# Reshaping an antibody against a cyclic nucleotide-binding domain protein

The surface covered by this antibody Fv was a patch of loops on a cyclic nucleotide-binding domain-containing protein from Alphaproteobacteria. It offered acidic side chains, a few hydrophobic ones and stretches of exposed backbone. All structures and binding outcomes here came from computational prediction, and none was measured experimentally.

Target sequence: MNTTLEMMEKIPFFSGFSHEEKKLLAVSDRSFVRFKDGEVIIQQGDFENSAVFIILTGSASVRKEEYHNHIIDYIETGSIVGEAAFLVNGRSRMASIIADGVVETFTLDRNTLEQFDCALQLKITRKLAEIIVERLDKMHGAMAALID

Starting antibody: VH: DVQLQESGPSLVKPSQTLSLTCSVTGDFASDKSWSWIRKFPGNRLEYMGYVKYDGRTYYNPSLKSRISITRDTSKNQYYLDLNSVTTEDTATYYCANKRLYYWGQGTLVTVSA VL: DIVLTQSPATLSVTPGNSVSLSCRASQSVGDELHWYQQKSHESPRLLIKYASKLQSGIPSRFSGSGSGTDFTLSINSVETEDFGMYFCQQDFYFPLTFGGGTKLEIK

Computed backbone of the complex, before any changes:
Amino acid sequence: MNTTLEMMEKIPFFSGFSHEEKKLLAVSDRSFVRFKDGEVIIQQGDFENSAVFIILTGSASVRKEEYHNHIIDYIETGSIVGEAAFLVNGRSRMASIIADGVVETFTLDRNTLEQFDCALQLKITRKLAEIIVERLDKMHGAMAALID
Amino acid sequence: DVQLQESGPSLVKPSQTLSLTCSVTGDFASDKSWSWIRKFPGNRLEYMGYVKYDGRTYYNPSLKSRISITRDTSKNQYYLDLNSVTTEDTATYYCANKRLYYWGQGTLVTVSA
Amino acid sequence: DIVLTQSPATLSVTPGNSVSLSCRASQSVGDELHWYQQKSHESPRLLIKYASKLQSGIPSRFSGSGSGTDFTLSINSVETEDFGMYFCQQDFYFPLTFGGGTKLEIK
Repeated sequence: MNTTLEMMEKIPFFSGFSHEEKKLLAVSDRSFVRFKDGEVIIQQGDFENSAVFIILTGSASVRKEEYHNHIIDYIETGSIVGEAAFLVNGRSRMASIIADGVVETFTLDRNTLEQFDCALQLKITRKLAEIIVERLDKMHGAMAALID
Repeated sequence: DVQLQESGPSLVKPSQTLSLTCSVTGDFASDKSWSWIRKFPGNRLEYMGYVKYDGRTYYNPSLKSRISITRDTSKNQYYLDLNSVTTEDTATYYCANKRLYYWGQGTLVTVSA
Repeated sequence: DIVLTQSPATLSVTPGNSVSLSCRASQSVGDELHWYQQKSHESPRLLIKYASKLQSGIPSRFSGSGSGTDFTLSINSVETEDFGMYFCQQDFYFPLTFGGGTKLEIK
């Protein structure tokens, strides 16, 4: 039990996982990555990095090439990024995510996911699907507001 | 602005290795990523793969282990090697940046006995 | 691999008339569909990014629309310099793939 598990306890994504499940997720040192200010967490257009990231501490900015790499959104502690390429094989990264100050993340790639038993894989995948549904609902609300 | 120029032989015999060089000039960072694309007779385009600034490569599975893309950052040059060519590899070969905004002129390579 | 089907294969038009070129993807590519022009003995020239974003230096008579699986390149009042090949390209999934092209020729 250390700082890593303490950080996970504060993050909503992990709230539905048992203590033992969180310990399994925390086993690999490769699952926790620190980024310096200005470092690229996700590069738009990449295919090789299929990892999903959960922001444990710090914040990041979202940038897209089609908007001249200006900041179009901000990512706060507790947020999840990169799930599309993690869930869907072969998908490109649709935006760049740049660390704003020091950022600590939990990261999971598909190869690591496949090493867990089926029950844990399902739970992780379902949590990610719930987040996608929440984002879709937000987008539908924003689109409905534009129609009036 | 970025400019790209392909160079290499225009004729290669079957079973040999097709080797091309892409020379990149202009305002760019040495850690940019670069692609190779080819256009077959009949206007079919095929994306071959790319190399990242750190030397990692990503290849179209259709080319399997026949393809190698490498770089020499001191010369701002990127290289394509395609092994064990057949007449079906006859095409115009282009280098481009990874996102395909900037293309070279292309070089026709004919594979013939 | 994502298959991009362009239609028609050839489109004959009198200068001054307007045309539309179709690109259909075998599955959704979001808005990551791009359009290129290639004239004889030239390299491809990017016209439109992200389905509808006209590139700097491209005449405003070019426009793009669509999302998901169905995309259209439109040319309003075709000029003689517009004749050549047009390709769509996706980079939503690896490997990047191209359509078979539409040849725009003088009627």

Residues are numbered sequentially along each chain. Initially, the heavy chain reached target Gly45, Asp46, Glu48 and Glu65, while light-chain CDR3 lay against target Phe47 and the loop from Val88 to Met94. Each variant was built on and compared with the reference, the best design so far.

## Heavy-chain Tyr58 to Val

Tyr58, in CDR2, rested against target Glu48. With valine, the modelled interaction became much stronger, and this variant became the reference.

Val58 touched both target Phe47 and Glu48, and heavy-chain Tyr50 shifted its hydrogen bonding from target Glu48 to Asp46 and the Phe47 backbone. A compact hydrophobic side chain probably let this loop settle more snugly.

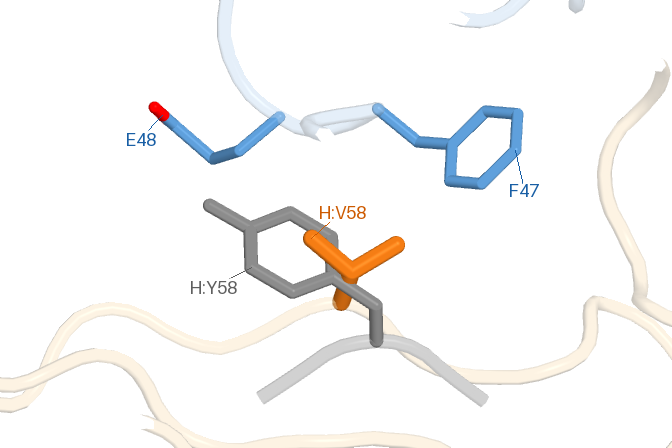
Heavy-chain Tyr58 to Val beside target Phe47 and Glu48, with the old side chain gray, the new one orange and target residues blue. Only one of the repeated predictions is pictured each time, with dashes for its possible hydrogen bonds; some don't hold up in repeat predictions, and the text doesn't count them.

## Heavy-chain Tyr101 to Ser; light-chain Phe94 to Asn

In the CDR3 loops, Tyr101 hydrogen-bonded to target Glu65, while Phe94 lay against target Phe47 and shared a backbone hydrogen bond with Gly90. The calculation strongly disfavored the pair.

No reliable binding pose emerged. Losing the aromatic contact with Phe47 may have mattered, although the substitutions were not separated.

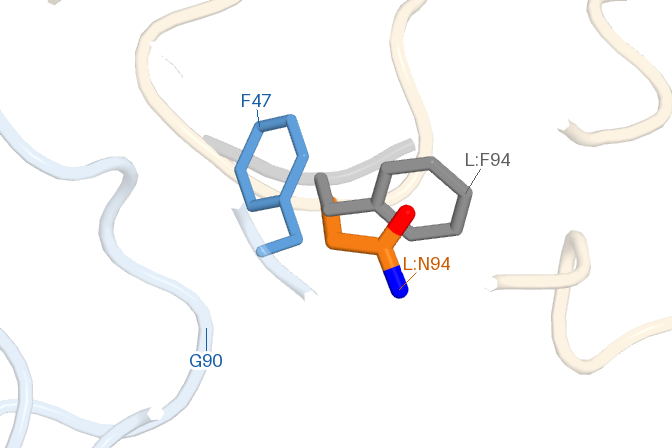
Light-chain Phe94 to Asn, with target Phe47 and Gly90.

## Heavy-chain Lys98 to Phe and Arg99 to Gly; light-chain Asp91 to Ser

Among these CDR3 residues, Lys98 hydrogen-bonded to the target's Gly45 backbone, Arg99 formed a salt bridge with Glu65, and Asp91 grazed Phe47 and Ser92. The variant ranked lower.

Phe98 contacted target Gln43, Gly45 and Asp46, and Ser91 remained peripheral. The salt bridge vanished, as did the hydrogen bond between the backbones of light-chain Phe92 and target Ser92. Those losses plausibly outweighed the gains.

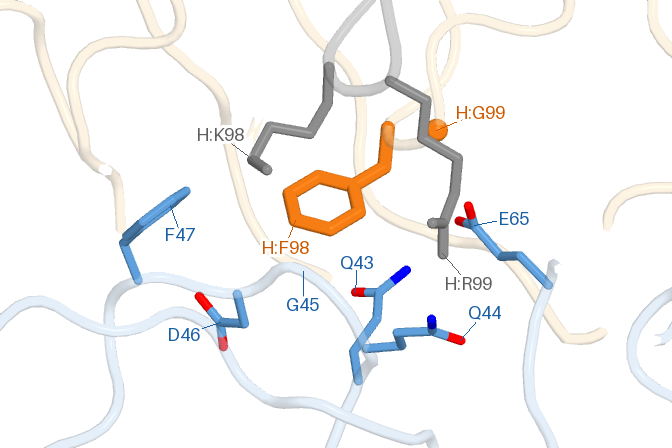
Heavy-chain Lys98 to Phe and Arg99 to Gly, with target Gln43 through Phe47 and Glu65.

## Heavy-chain Val58 to Arg

Val58 sat against target Phe47 and Glu48. The predicted effect of arginine was strongly negative.

The antibody could not be placed with confidence. Although its charge complemented Glu48, arginine was probably too long for the space.

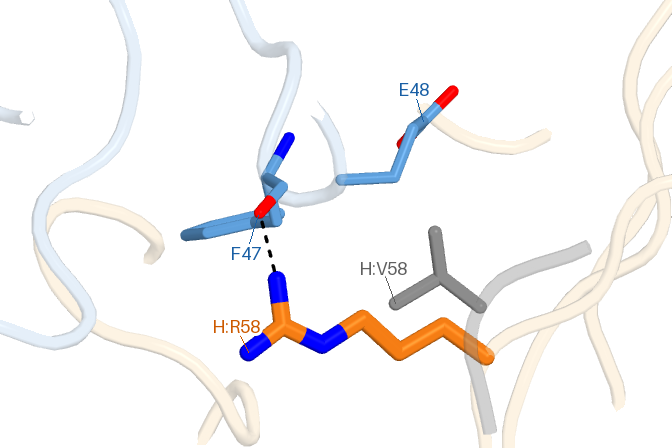
Heavy-chain Val58 to Arg, with target Phe47 and Glu48.

## Light-chain Phe94 to His

Phe94 met target Phe47 with its ring and Gly90 with its backbone. Histidine was expected to reduce affinity.

Both contacts survived, though some heavy-chain hydrogen bonds shifted. The more polar ring was presumably a poorer partner for Phe47.

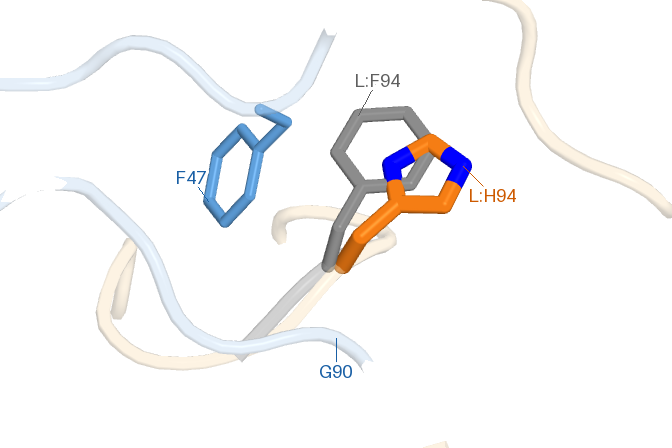
Light-chain Phe94 to His, with target Phe47 and Gly90.

## Heavy-chain Tyr50 to Lys and Arg56 to His; light-chain Tyr93 to His

In heavy-chain CDR2, Tyr50 hydrogen-bonded to target Asp46 and the Phe47 backbone, and Arg56 formed a salt bridge with Glu48. Light-chain Tyr93 leaned on target Arg91. This combination ranked far lower.

Without a dependable pose, the cause remained unclear, though disrupted bonding to the acidic loop was a candidate.

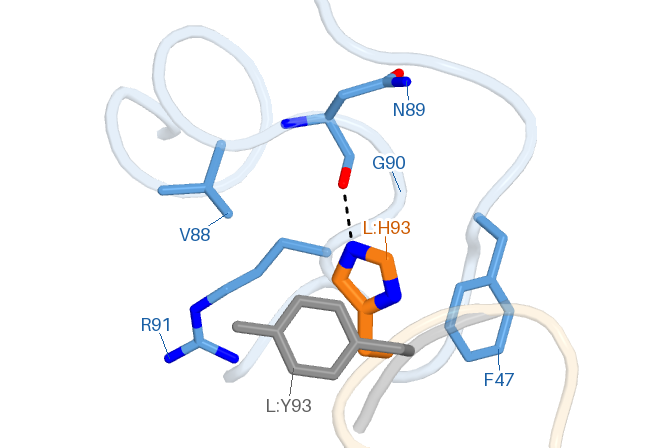
Light-chain Tyr93 to His, with target Phe47 and Val88 through Arg91.

## Heavy-chain Lys98 to Phe; light-chain Phe92 to Leu

Lys98 bonded to the target's Gly45 backbone, while Phe92, in CDR3, touched target Arg91 and Met94 and hydrogen-bonded to Ser92. The calculation favored this pair, making it the reference.

Phe98 rested on Gly45, and Leu92 kept the packing and the backbone pairing. Light-chain Tyr93 gained a hydrogen bond to target Arg91. The loops may have fitted more closely, but neither substitution could be credited alone.

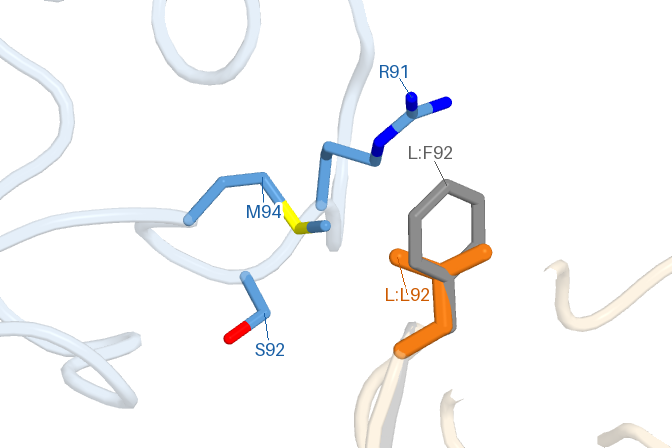
Light-chain Phe92 to Leu, with target Arg91, Ser92 and Met94.

## Heavy-chain Asp54 to Asn; light-chain Gly30 to Ile and Asp31 to Thr

Asp54 in CDR2 and Gly30 in CDR1 had no persistent target contact, while Asp31 lay near the like-charged target Glu66. The modelled interaction grew stronger, and all three substitutions were carried forward.

Ile30 reached target Met94, whereas Asn54 and Thr31 made no lasting contact. Reduced repulsion from an acidic surface, added hydrophobic contact, or both could have helped.

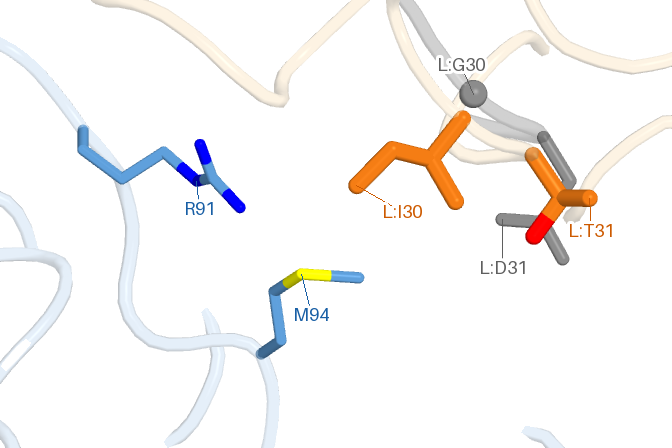
Light-chain Gly30 to Ile and Asp31 to Thr, with target Arg91 and Met94.

## Light-chain Lys49 to Glu, Tyr93 to Glu and Leu96 to Asp

Framework Lys49 formed a salt bridge with target Glu65. In CDR3, Tyr93 engaged target Arg91 and Leu96 touched Phe47. Predicted affinity fell sharply.

No trustworthy pose was found. The new carboxylates probably brought repulsion near Glu65 and a poorly accommodated charge beside Phe47.

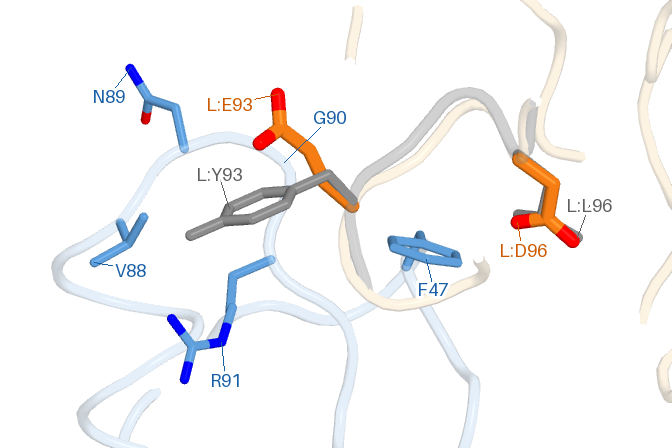
Light-chain Tyr93 to Glu and Leu96 to Asp, overlaid on the earlier design's pose, with target Phe47 and Val88 through Arg91.

## Light-chain Leu96 to Phe

Leu96 nestled against target Phe47. Phenylalanine was disfavored by the calculation.

The new ring only brushed target Gly45 and Ser92, and both it and heavy-chain Val58 lost their hold on Phe47. Extra bulk apparently disturbed this hydrophobic cluster.

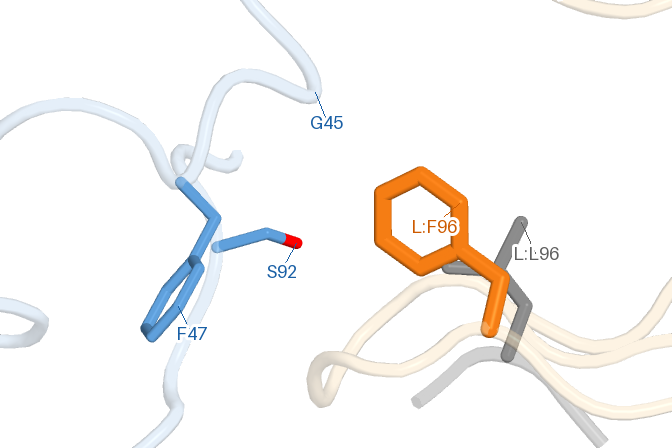
Light-chain Leu96 to Phe, with target Gly45, Phe47 and Ser92.

## Heavy-chain Tyr101 to Asp; light-chain Ile30 to Gly and Gln55 to His

Tyr101 bonded to target Glu65, Ile30 touched target Met94, and Gln55, in CDR2, had no stable contact. The variant ranked about level with the reference, which was retained.

Asp101 placed a negative charge near Glu65, and neither Gly30 nor His55 engaged the target. Light-chain Lys53 gained contact with target Glu66, but the contacts did not readily explain why the losses were tolerated.

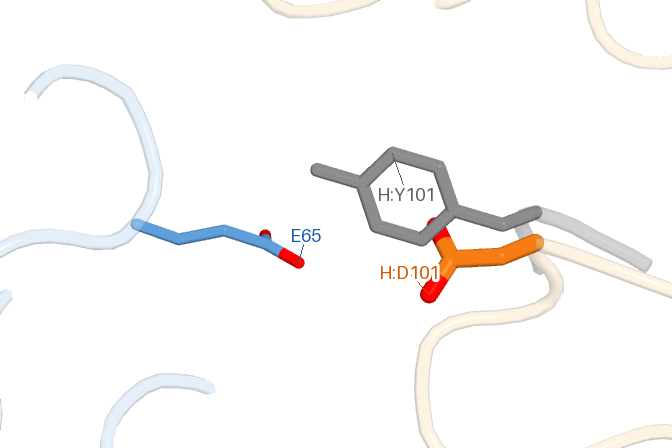
Heavy-chain Tyr101 to Asp, with target Glu65.

## Heavy-chain Tyr101 to Arg

Tyr101 both touched and hydrogen-bonded to target Glu65. The predicted effect was roughly neutral, so tyrosine stayed.

Arg101 found no steady partner, suggesting that this contact was dispensable, perhaps because other residues already held Glu65.

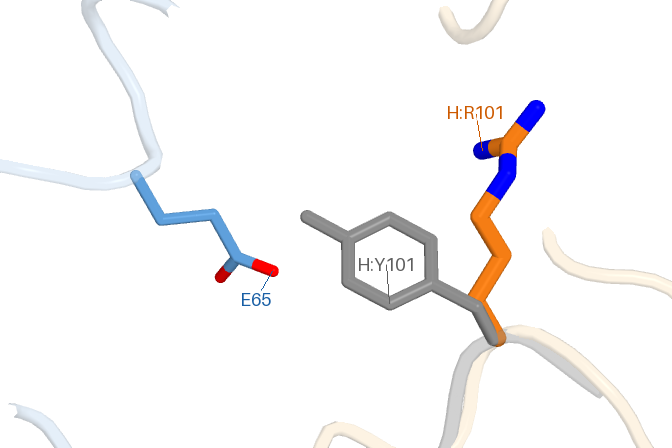
Heavy-chain Tyr101 to Arg, with target Glu65.

## Light-chain Lys53 to Ile

Lys53, in CDR2, skimmed target Glu66 and Tyr67. Expected affinity hardly moved, and the reference stood.

Ile53 settled against Glu66, but a nonpolar group beside an acidic side chain probably offered little.

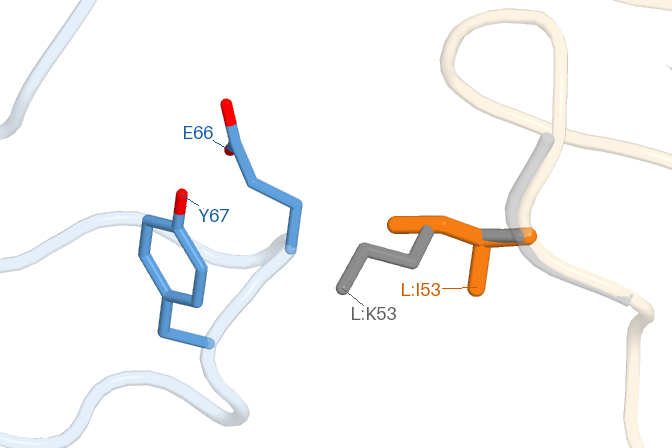
Light-chain Lys53 to Ile, with target Glu66 and Tyr67.

## Heavy-chain Val58 to Asn

Val58 still contacted target Phe47 and Glu48. Asparagine weakened the modelled interaction.

Asn58 scarcely reached Phe47, and heavy-chain Arg56 lost its salt bridge to Glu48. Since asparagine is also compact, the position seemed to need hydrophobicity as well as small size.

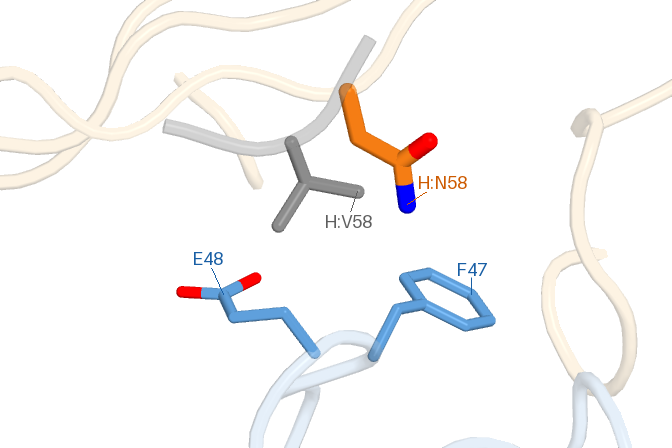
Heavy-chain Val58 to Asn, with target Phe47 and Glu48.

## The resulting design and the target's preferences

The best design combined heavy-chain Asp54 to Asn, Tyr58 to Val and Lys98 to Phe with light-chain Gly30 to Ile, Asp31 to Thr and Phe92 to Leu. It ranked far above the start, with a confidently predicted interface.

Final antibody: VH: DVQLQESGPSLVKPSQTLSLTCSVTGDFASDKSWSWIRKFPGNRLEYMGYVKYNGRTVYNPSLKSRISITRDTSKNQYYLDLNSVTTEDTATYYCANFRLYYWGQGTLVTVSA VL: DIVLTQSPATLSVTPGNSVSLSCRASQSVITELHWYQQKSHESPRLLIKYASKLQSGIPSRFSGSGSGTDFTLSINSVETEDFGMYFCQQDLYFPLTFGGGTKLEIK

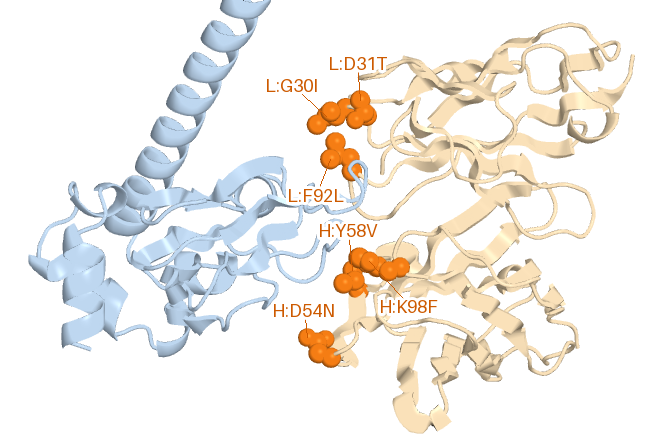
The final complex, with the target pale blue, the antibody pale orange and side chains differing from the start as orange spheres.

The predictions most clearly favored a fitted hydrophobic surround for target Phe47: compact valine at heavy-chain 58, phenylalanine at light-chain 94 and leucine at light-chain 96. Polar replacements there were disfavored, as was extra bulk at heavy-chain 58 or light-chain 96.

Around that core, the favored design met target Asp46 and Glu48 with hydrogen bonds and positive charge from heavy-chain Tyr50, Lys52 and Arg56, and target Glu65 with heavy-chain Arg99 and light-chain Lys49. Its light-chain CDR3 backbone paired with target Gly90 and Ser92. Heavy-chain Phe98, light-chain Leu92 and the removal of acidic side chains were supported only in combination, while heavy-chain 101 and light-chain 53 tolerated change. Overall, the calculations favored preserving the partners of the acidic loops and avoiding charge or crowding beside target Phe47.